Designing a minibinder against a Flavobacterium sensor of an ECF-type sigma factor

Target sequence: MKIKNILPILLFLTSFPFYAQNEKTNQKLEKIKAYKISFLNEELELASAEAEKFWPLYHAYEEKKYKLRHEKMETYLQKLSDDTINSTSEKQARALLSQMENTNRALYLLRKNYLSSLRQVLPAKKIVRLIKSEKDFNRKLLKQYRDKAGKK

Starting binder sequence: MKYYKITEADKEVFRTIPDEAKEMAADDGDDPELLALAAKLEILANSPNESEEGREEAQEILDDISEVFDFSPAELLEIFREIYFDFTF

In silico complex, binder last:
């Protein structure tokens, strides 16, 4: 009964990023995501009221950012190789610049709106800490390589 | 095994991370494992896709990094894409 109606909520939340979750090897990626969330939680020292408002904003931002970053990856990395540029017509180059500008503008506005929303729920000092902590987490992942490689 | 092809998109991801790993190694007294990681990623970034020898060498290096992290190559690439985007923006 108390475990009750959490199931419909979890199904709703888990069904949304279906493509990223349908691979059997994604278990470790979810573990890394959980580590990042735990790391951020320790770094930010959120009060309960802050956490209740912050985490929904964080997850919504991360989902939208992921989609736009993958769009940018396909545009940038497929079309800006030296070989592709050398064979690109002027018309194709103009289209590529427009795609790059549109995606970059969308990422900028997404981040701007995210930070604006965060300012309503967190002190600015914690927002600056969040930005730094995201970069620190990436360095933490690279240090794990050092630690694991050094064991043998 | 030898069934993962490293794309040009993957190579761009691998160009970004070595500089960060070298910076971290310098901070830790020229840590040799971080320098080795940077060197492996630079090889992946420059590997020729057109030759079978280049693809096989790149696959061996990717498998080696993947084994150390205990990730599949696909999982490793997803992690490095997120790191790439965080370092480039």
């Amino acid at each position: 009964m108390k475990i009750k109606n959490i199931l419909p909520i979890l199904l709703f939340l888990t069904s949304f990023p279906f493509y990223a979750q349908n691979e059997k090897t994604n278990q470790k990626l979810e573990k890394i995501k959980a580590y990042k969330i735990s790391f951020l939680n320790e770094e930010l020292e959120l009060a309960s009221a802050e956490a209740e408002k912050f985490w929904p904003l964080y997850h919504a931002y991360e989902e939208k950012k992921y989609k736009l970053r993958h769009e940018k990856m396909e545009t940038y990395l497929q079309k800006l190789s030296d070989d592709t540029i050398n064979s690109t017509s002027e018309k194709q180059a103009r289209a590529l610049l427009s795609q790059m500008e549109n995606t970059n503008r969308a990422l900028y506005l997404l981040r701007k709106n995210y930070l604006s929303s965060l300012r309503q729920v967190l002190p600015a000092k914690k927002i600056v800490r969040l930005i730094k902590s995201e970069k620190d987490f990436n360095r933490k992942l690279l240090k794990q390589y050092r630690d694991k490689a050094g064991k043998k | 095994m030898k069934y993962y092809k490293i794309t040009e998109a993957d190579k761009e991801v691998f160009r970004t991370i070595p500089d960060e790993a070298k910076e971290m190694a310098a901070d830790d007294g020229d840590d040799p494992e971080l320098l080795a990681l940077a060197a492996k990623l630079e090889i992946l970034a420059n590997s020729p896709n057109e030759s079978e020898e280049g693809r096989e060498e790149a696959q061996e290096i990717l498998d080696d990094i993947s084994e150390v992290f205990d990730f599949s190559p696909a999982e490793l690439l997803e992690i490095f894409r997120e790191i790439y985007f965080d370092f480039t923006f």

The site on the target, a Flavobacterium sensor of an ECF-type sigma factor, is mostly helical and mixes lysines and arginines with nonpolar and aromatic side chains. The 89-residue binder begins as the current lead, and every change is made in the binder. All structures and outcomes here are predictions from a model, untested by experiment.

1. Problem: How does a variant with p.Glu23Asp in helix 1 and p.Phe89Asp at the C-terminus fare? Solution: It scores above the starting design and becomes the current lead. The shorter Asp23 gives up a salt bridge with target Arg139, while position 89 trades packing on target Lys72 for a salt bridge with target Arg69. An acid plausibly suits this basic patch, though neither change is tested alone.

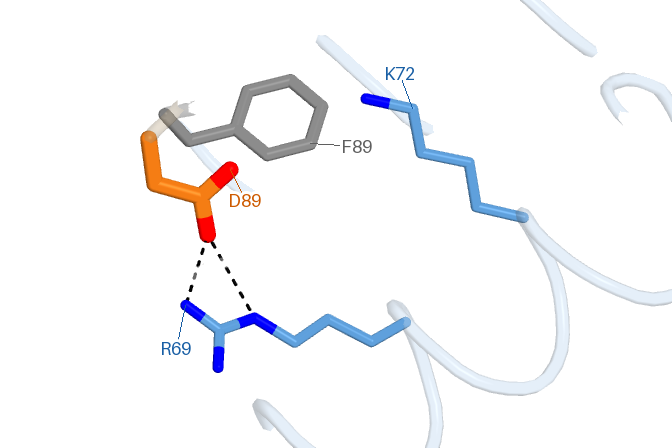
The p.Phe89Asp change beside target Arg69 and Lys72, with the old side chain gray, the new one orange and target residues blue. These views use one predicted model apiece and draw its polar contacts as dashes; only those that persist from model to model count as bonds in the text.

2. Problem: What does p.Asp70Gly do in the loop before helix 4? Solution: The predicted effect is positive, and the change is kept. The backbone hydrogen bond to target Lys28 needs no side chain and survives, while binder Asp27 loses its salt bridge with target Arg139. These contacts do not explain the gain; glycine may simply ease the turn.

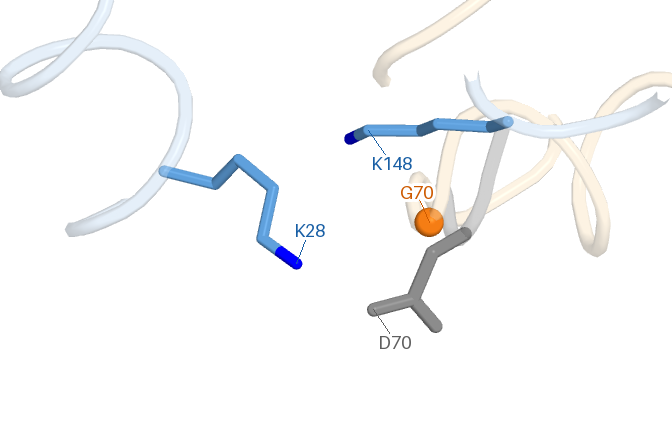
The p.Asp70Gly change with target Lys28 and Lys148.

3. Problem: What follows from p.Asp31Arg, in the loop before helix 2, with p.Asp86His in helix 4? Solution: This variant scores far below the current lead. Arg31 puts positive charge beside target Arg146. His86 packs on target Glu134, Lys135 and Asn138 but lacks the aspartate's salt bridge to target Arg69 and hydrogen bond to Asn138. Losing either acid could be costly on so basic a surface.

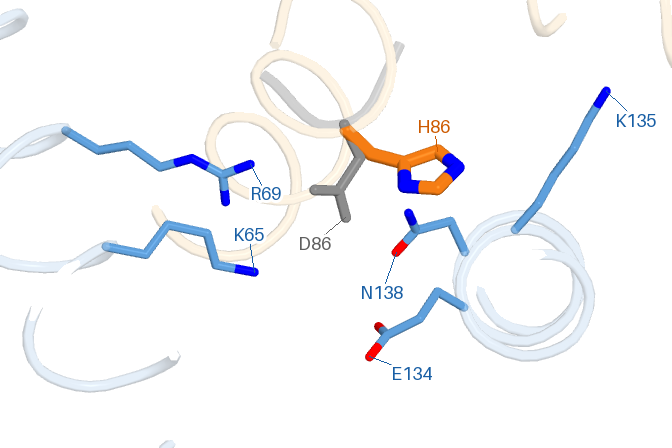
The p.Asp86His change among target Lys65, Arg69, Glu134, Lys135 and Asn138.

4. Problem: How does the loop reversion p.Gly70Asp fare with p.Glu78Phe in helix 4? Solution: The predicted effect is negative. The backbone hydrogen bond at position 70 moves from target Lys28 to Lys31. Phe78 adds packing on target Ile32 but cannot keep the glutamate's hydrogen bond to target Tyr66. Since glycine helped earlier, the reversion may account for some of the drop.

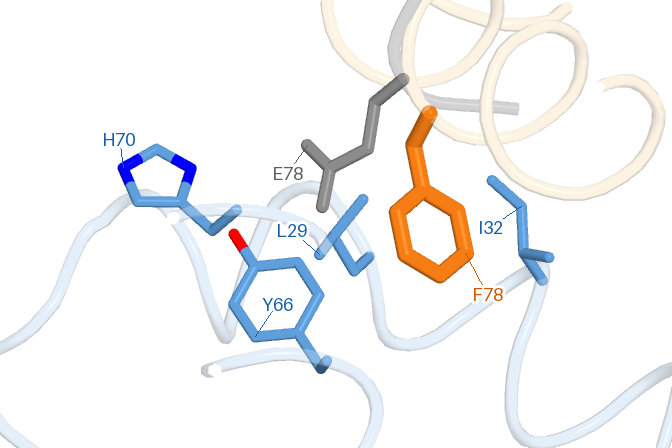
The p.Glu78Phe change with target Leu29, Ile32, Tyr66 and His70.

5. Problem: What is the effect of p.Phe85Asp in helix 4? Solution: The variant falls far below the current lead. The phenyl ring lies against target Arg69, Lys72, Met73 and Leu77. Aspartate reaches only Arg69, forming a salt bridge as binder Asp86 loses its own to that residue. Broad nonpolar packing appears to be worth much more here than a relocated charge pair.

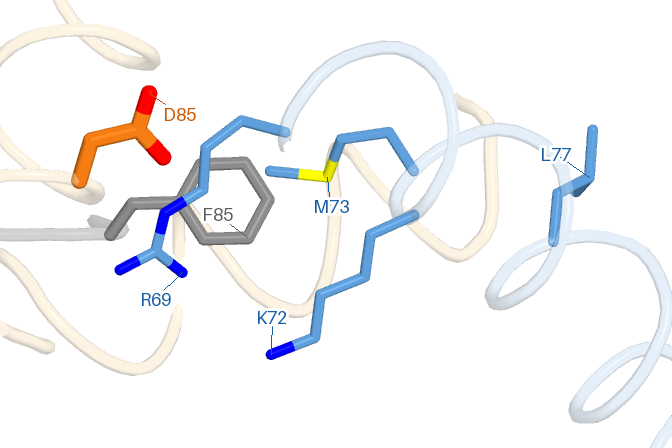
The p.Phe85Asp change with target Arg69, Lys72, Met73 and Leu77.

6. Problem: How does p.Lys40Phe in helix 2 compare? Solution: Its predicted effect is strongly negative. Lys40 donates a hydrogen bond to target Tyr145, which phenylalanine cannot do. The model finds no reliable placement for this binder, so the cause is uncertain, although a rigid ring may fit poorly where a flexible chain sat.

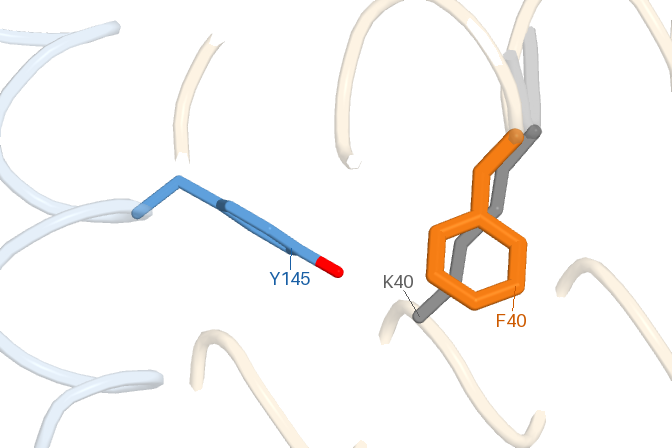
The p.Lys40Phe change, laid onto the current lead's pose, near target Tyr145.

7. Problem: What happens with p.Val68Tyr in helix 3? Solution: The variant scores below the current lead. Valine nestles against target Tyr145, Lys148 and Ala149. Tyrosine keeps Tyr145 and Ala149 but leaves Lys148 for Lys152, suggesting that the ring is too large to sit in the same spot.

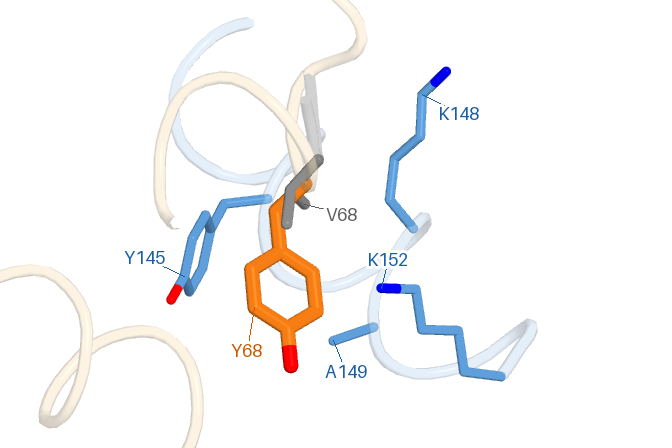
The p.Val68Tyr change with target Tyr145, Lys148, Ala149 and Lys152.

8. Problem: How do p.Ile79Pro and p.Phe80Leu, neighbors in helix 4, fare together? Solution: They score far below the current lead. Ile79 packs on target Leu29 and Ile32, whereas proline only grazes Ile32. Position 80 loses its faint contact with target Leu142, and the binder shifts on the target. Proline probably distorts the helix, but the leucine may contribute too.

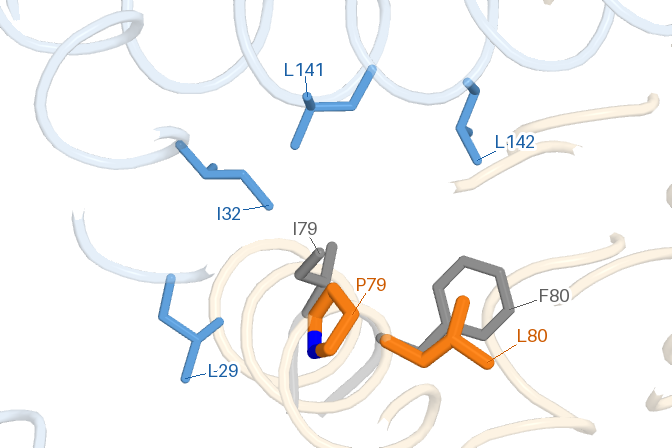
The p.Ile79Pro and p.Phe80Leu changes with target Leu29, Ile32, Leu141 and Leu142.

9. Problem: What comes of p.Glu33Thr in helix 2 with p.Arg81Met in helix 4? Solution: The predicted effect is negative. Thr33 stays on target Arg146 and exchanges Ala149 for Tyr145. Met81 keeps the arginine's packing on target Met73 and adds His70. The contacts offer no clear explanation, and either change could be responsible.

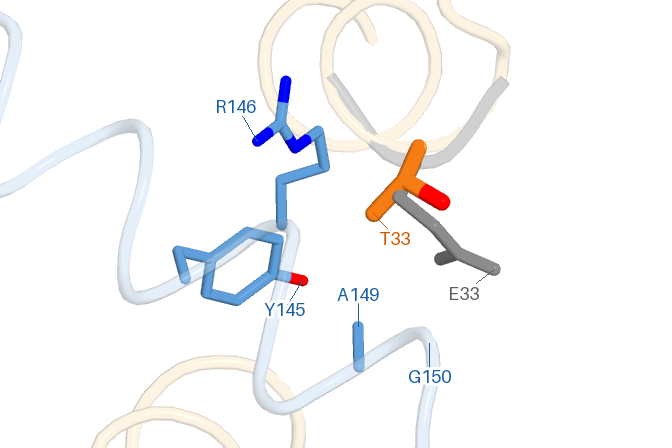
The p.Glu33Thr change with target Tyr145, Arg146, Ala149 and Gly150.

10. Problem: What does p.Ile83Met do in helix 4? Solution: This variant scores above the current lead and replaces it. Methionine retains packing on target Asn138 and Leu142 and also reaches Leu141, so a longer, flexible chain seems to fill this nonpolar patch better. Binder Lys40 loses its hydrogen bond to target Tyr145, which suggests that bond is dispensable.

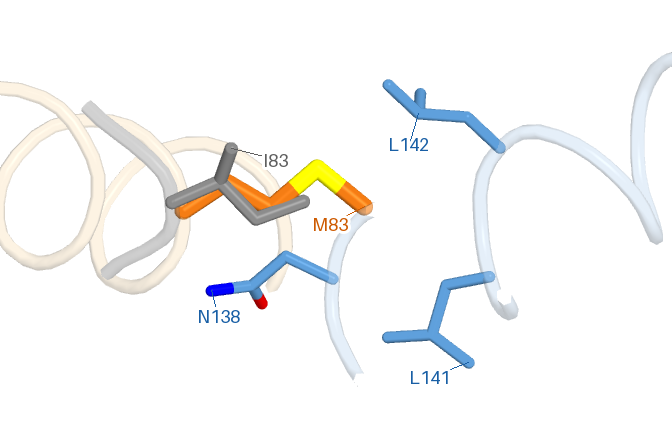
The p.Ile83Met change with target Asn138, Leu141 and Leu142.

11. Problem: How does p.Glu33Ser in helix 2 fare? Solution: It scores about level with the current lead and is not kept. Glutamate lies along target Arg146, Ala149 and Gly150, while serine touches only Arg146. The lost packing apparently matters little, though a new hydrogen bond from binder Thr7 to target Gln78 could offset it.

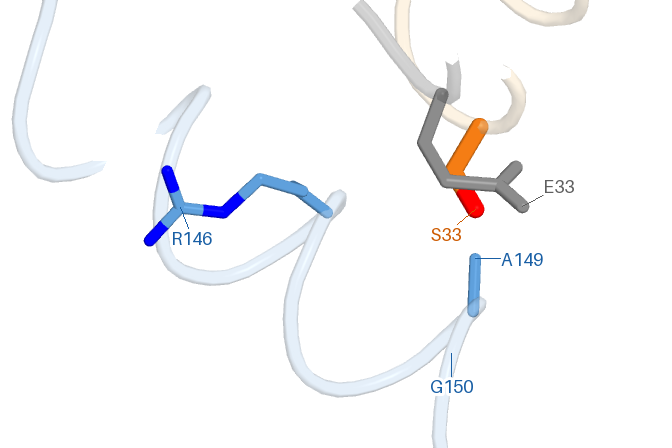
The p.Glu33Ser change with target Arg146, Ala149 and Gly150.

12. Problem: What about p.Glu33Gln at the same position? Solution: The predicted effect is neutral, and glutamate stays. Glutamine has a similar shape and makes the same contacts with target Arg146, Ala149 and Gly150. Together with the serine result, this implies that position 33 needs no negative charge.

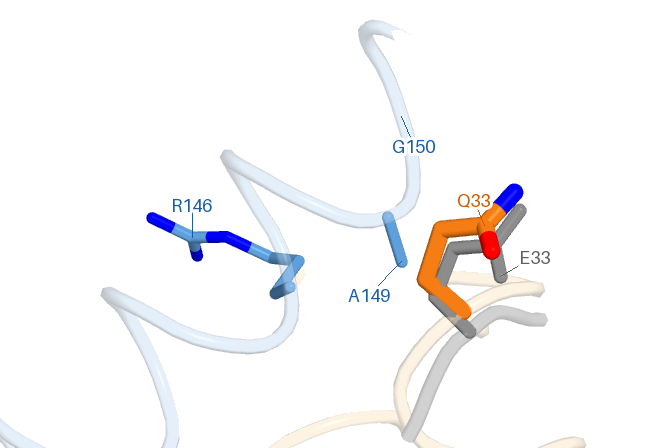
The p.Glu33Gln change with target Arg146, Ala149 and Gly150.

13. Problem: What results from p.Glu20Lys in helix 1 with p.Lys40Tyr in helix 2? Solution: The predicted effect is strongly negative. In the current lead, Glu20 forms a salt bridge with target Arg139, and Lys40 only brushes target Tyr145. The variant has no dependable modelled position. Charge reversal may hurt, but an aromatic residue at position 40 gave the same result on its own earlier.

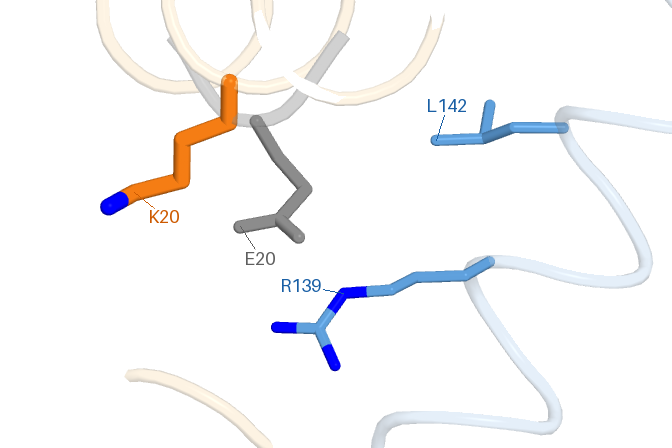
The p.Glu20Lys change, laid onto the current lead's pose, near target Arg139 and Leu142.

14. Problem: How does p.Glu20Arg in helix 1 fare with p.Asp28Gly in the following loop? Solution: The pair scores below the current lead. Glu20 and Asp28 form salt bridges with target Arg139 and Arg146, respectively, and neither replacement makes a lasting contact. Binder Asp27 and Asp31 take up those arginines, which may limit the damage.

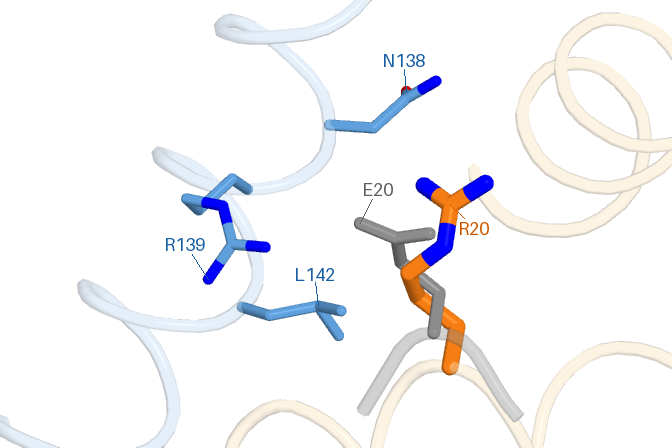
The p.Glu20Arg change with target Asn138, Arg139 and Leu142.

15. Problem: What follows from p.Leu34Tyr in helix 2 with p.Glu82Met in helix 4? Solution: The predicted effect is positive, making this the current lead. Position 34 stays on target Arg146 and moves from Leu142 to Lys143; a ring can lie well along such long basic side chains. Position 82 exchanges a salt bridge with target Arg69 for packing on target Lys33. Binder Asp23 and Asp27 also gain salt bridges with target Arg139. The credit cannot be divided between the changes.

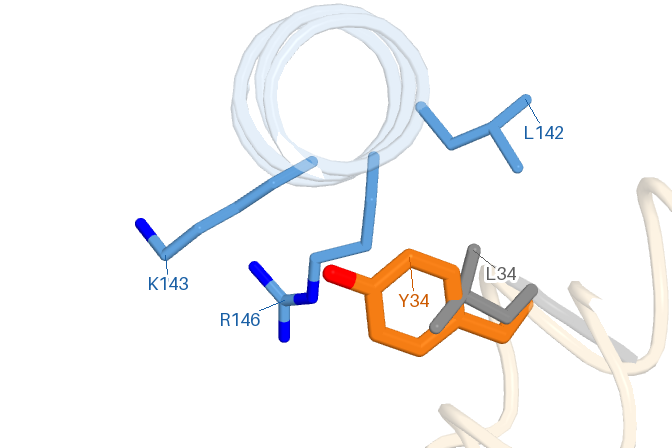
The p.Leu34Tyr change with target Leu142, Lys143 and Arg146.

16. Problem: What is the effect of p.Val68Ile in helix 3? Solution: The variant scores about the same as the current lead, so valine stays. Isoleucine preserves the packing on target Tyr145, Lys148 and Ala149. This spot seems to accept an extra carbon more readily than a tyrosine ring.

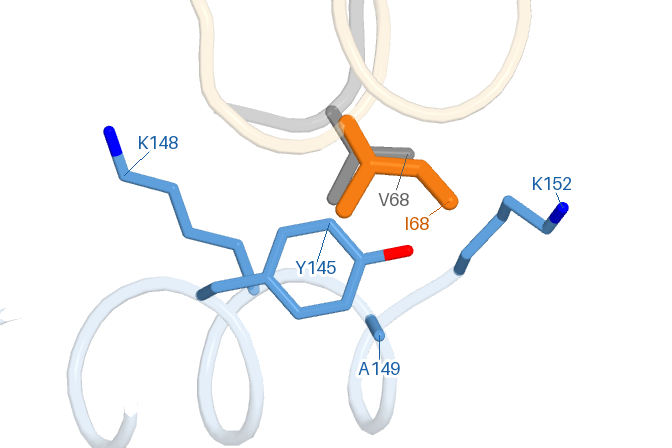
The p.Val68Ile change with target Tyr145, Lys148, Ala149 and Lys152.

The best design is variant 15, which carries p.Glu23Asp, p.Leu34Tyr, p.Asp70Gly, p.Glu82Met, p.Ile83Met and p.Phe89Asp. It scores far above the starting design, and its interface is predicted with confidence.

Final binder sequence: MKYYKITEADKEVFRTIPDEAKDMAADDGDDPEYLALAAKLEILANSPNESEEGREEAQEILDDISEVFGFSPAELLEIFRMMYFDFTD

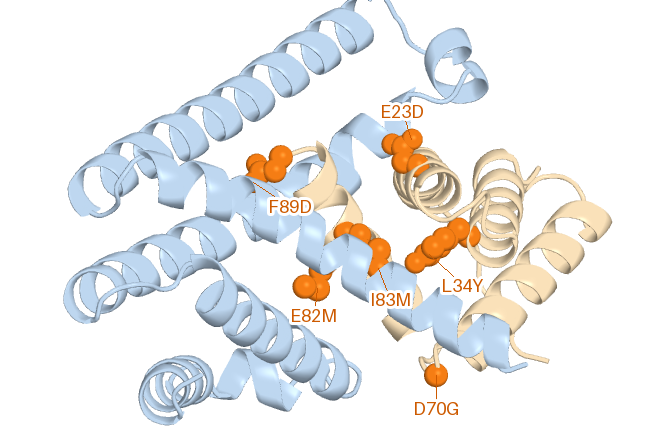
The final complex, with the target pale blue, the binder pale orange and side chains that differ from the start as orange spheres.

The predictions favor a binder that combines nonpolar packing with acids facing the target's basic residues. In helix 4, they favor an aromatic ring at binder position 85 against target Arg69 and Met73, and methionine at 83 against target Leu141 and Leu142. Target Tyr145 suits a compact branched residue at binder position 68, and glycine is preferred at 70. Ile79, Tyr34 and Met82 add packing, though none is tested alone.

In the final model, binder Glu20, Asp23 and Asp27 pair with target Arg139, and binder Asp31 with target Arg146. Binder Asp86 pairs with target Lys36 and Lys65, and binder Asp89 with target Lys65 and Arg111. Binder position 33 tolerates serine or glutamine.

The predictions disfavor aspartate at binder position 85 and aromatic rings at 40 or 68. With less certainty, because these changes come in pairs, they also argue against proline within helix 4, losing Asp86, and positive charge at binder positions 20 or 31, which face the target's arginines.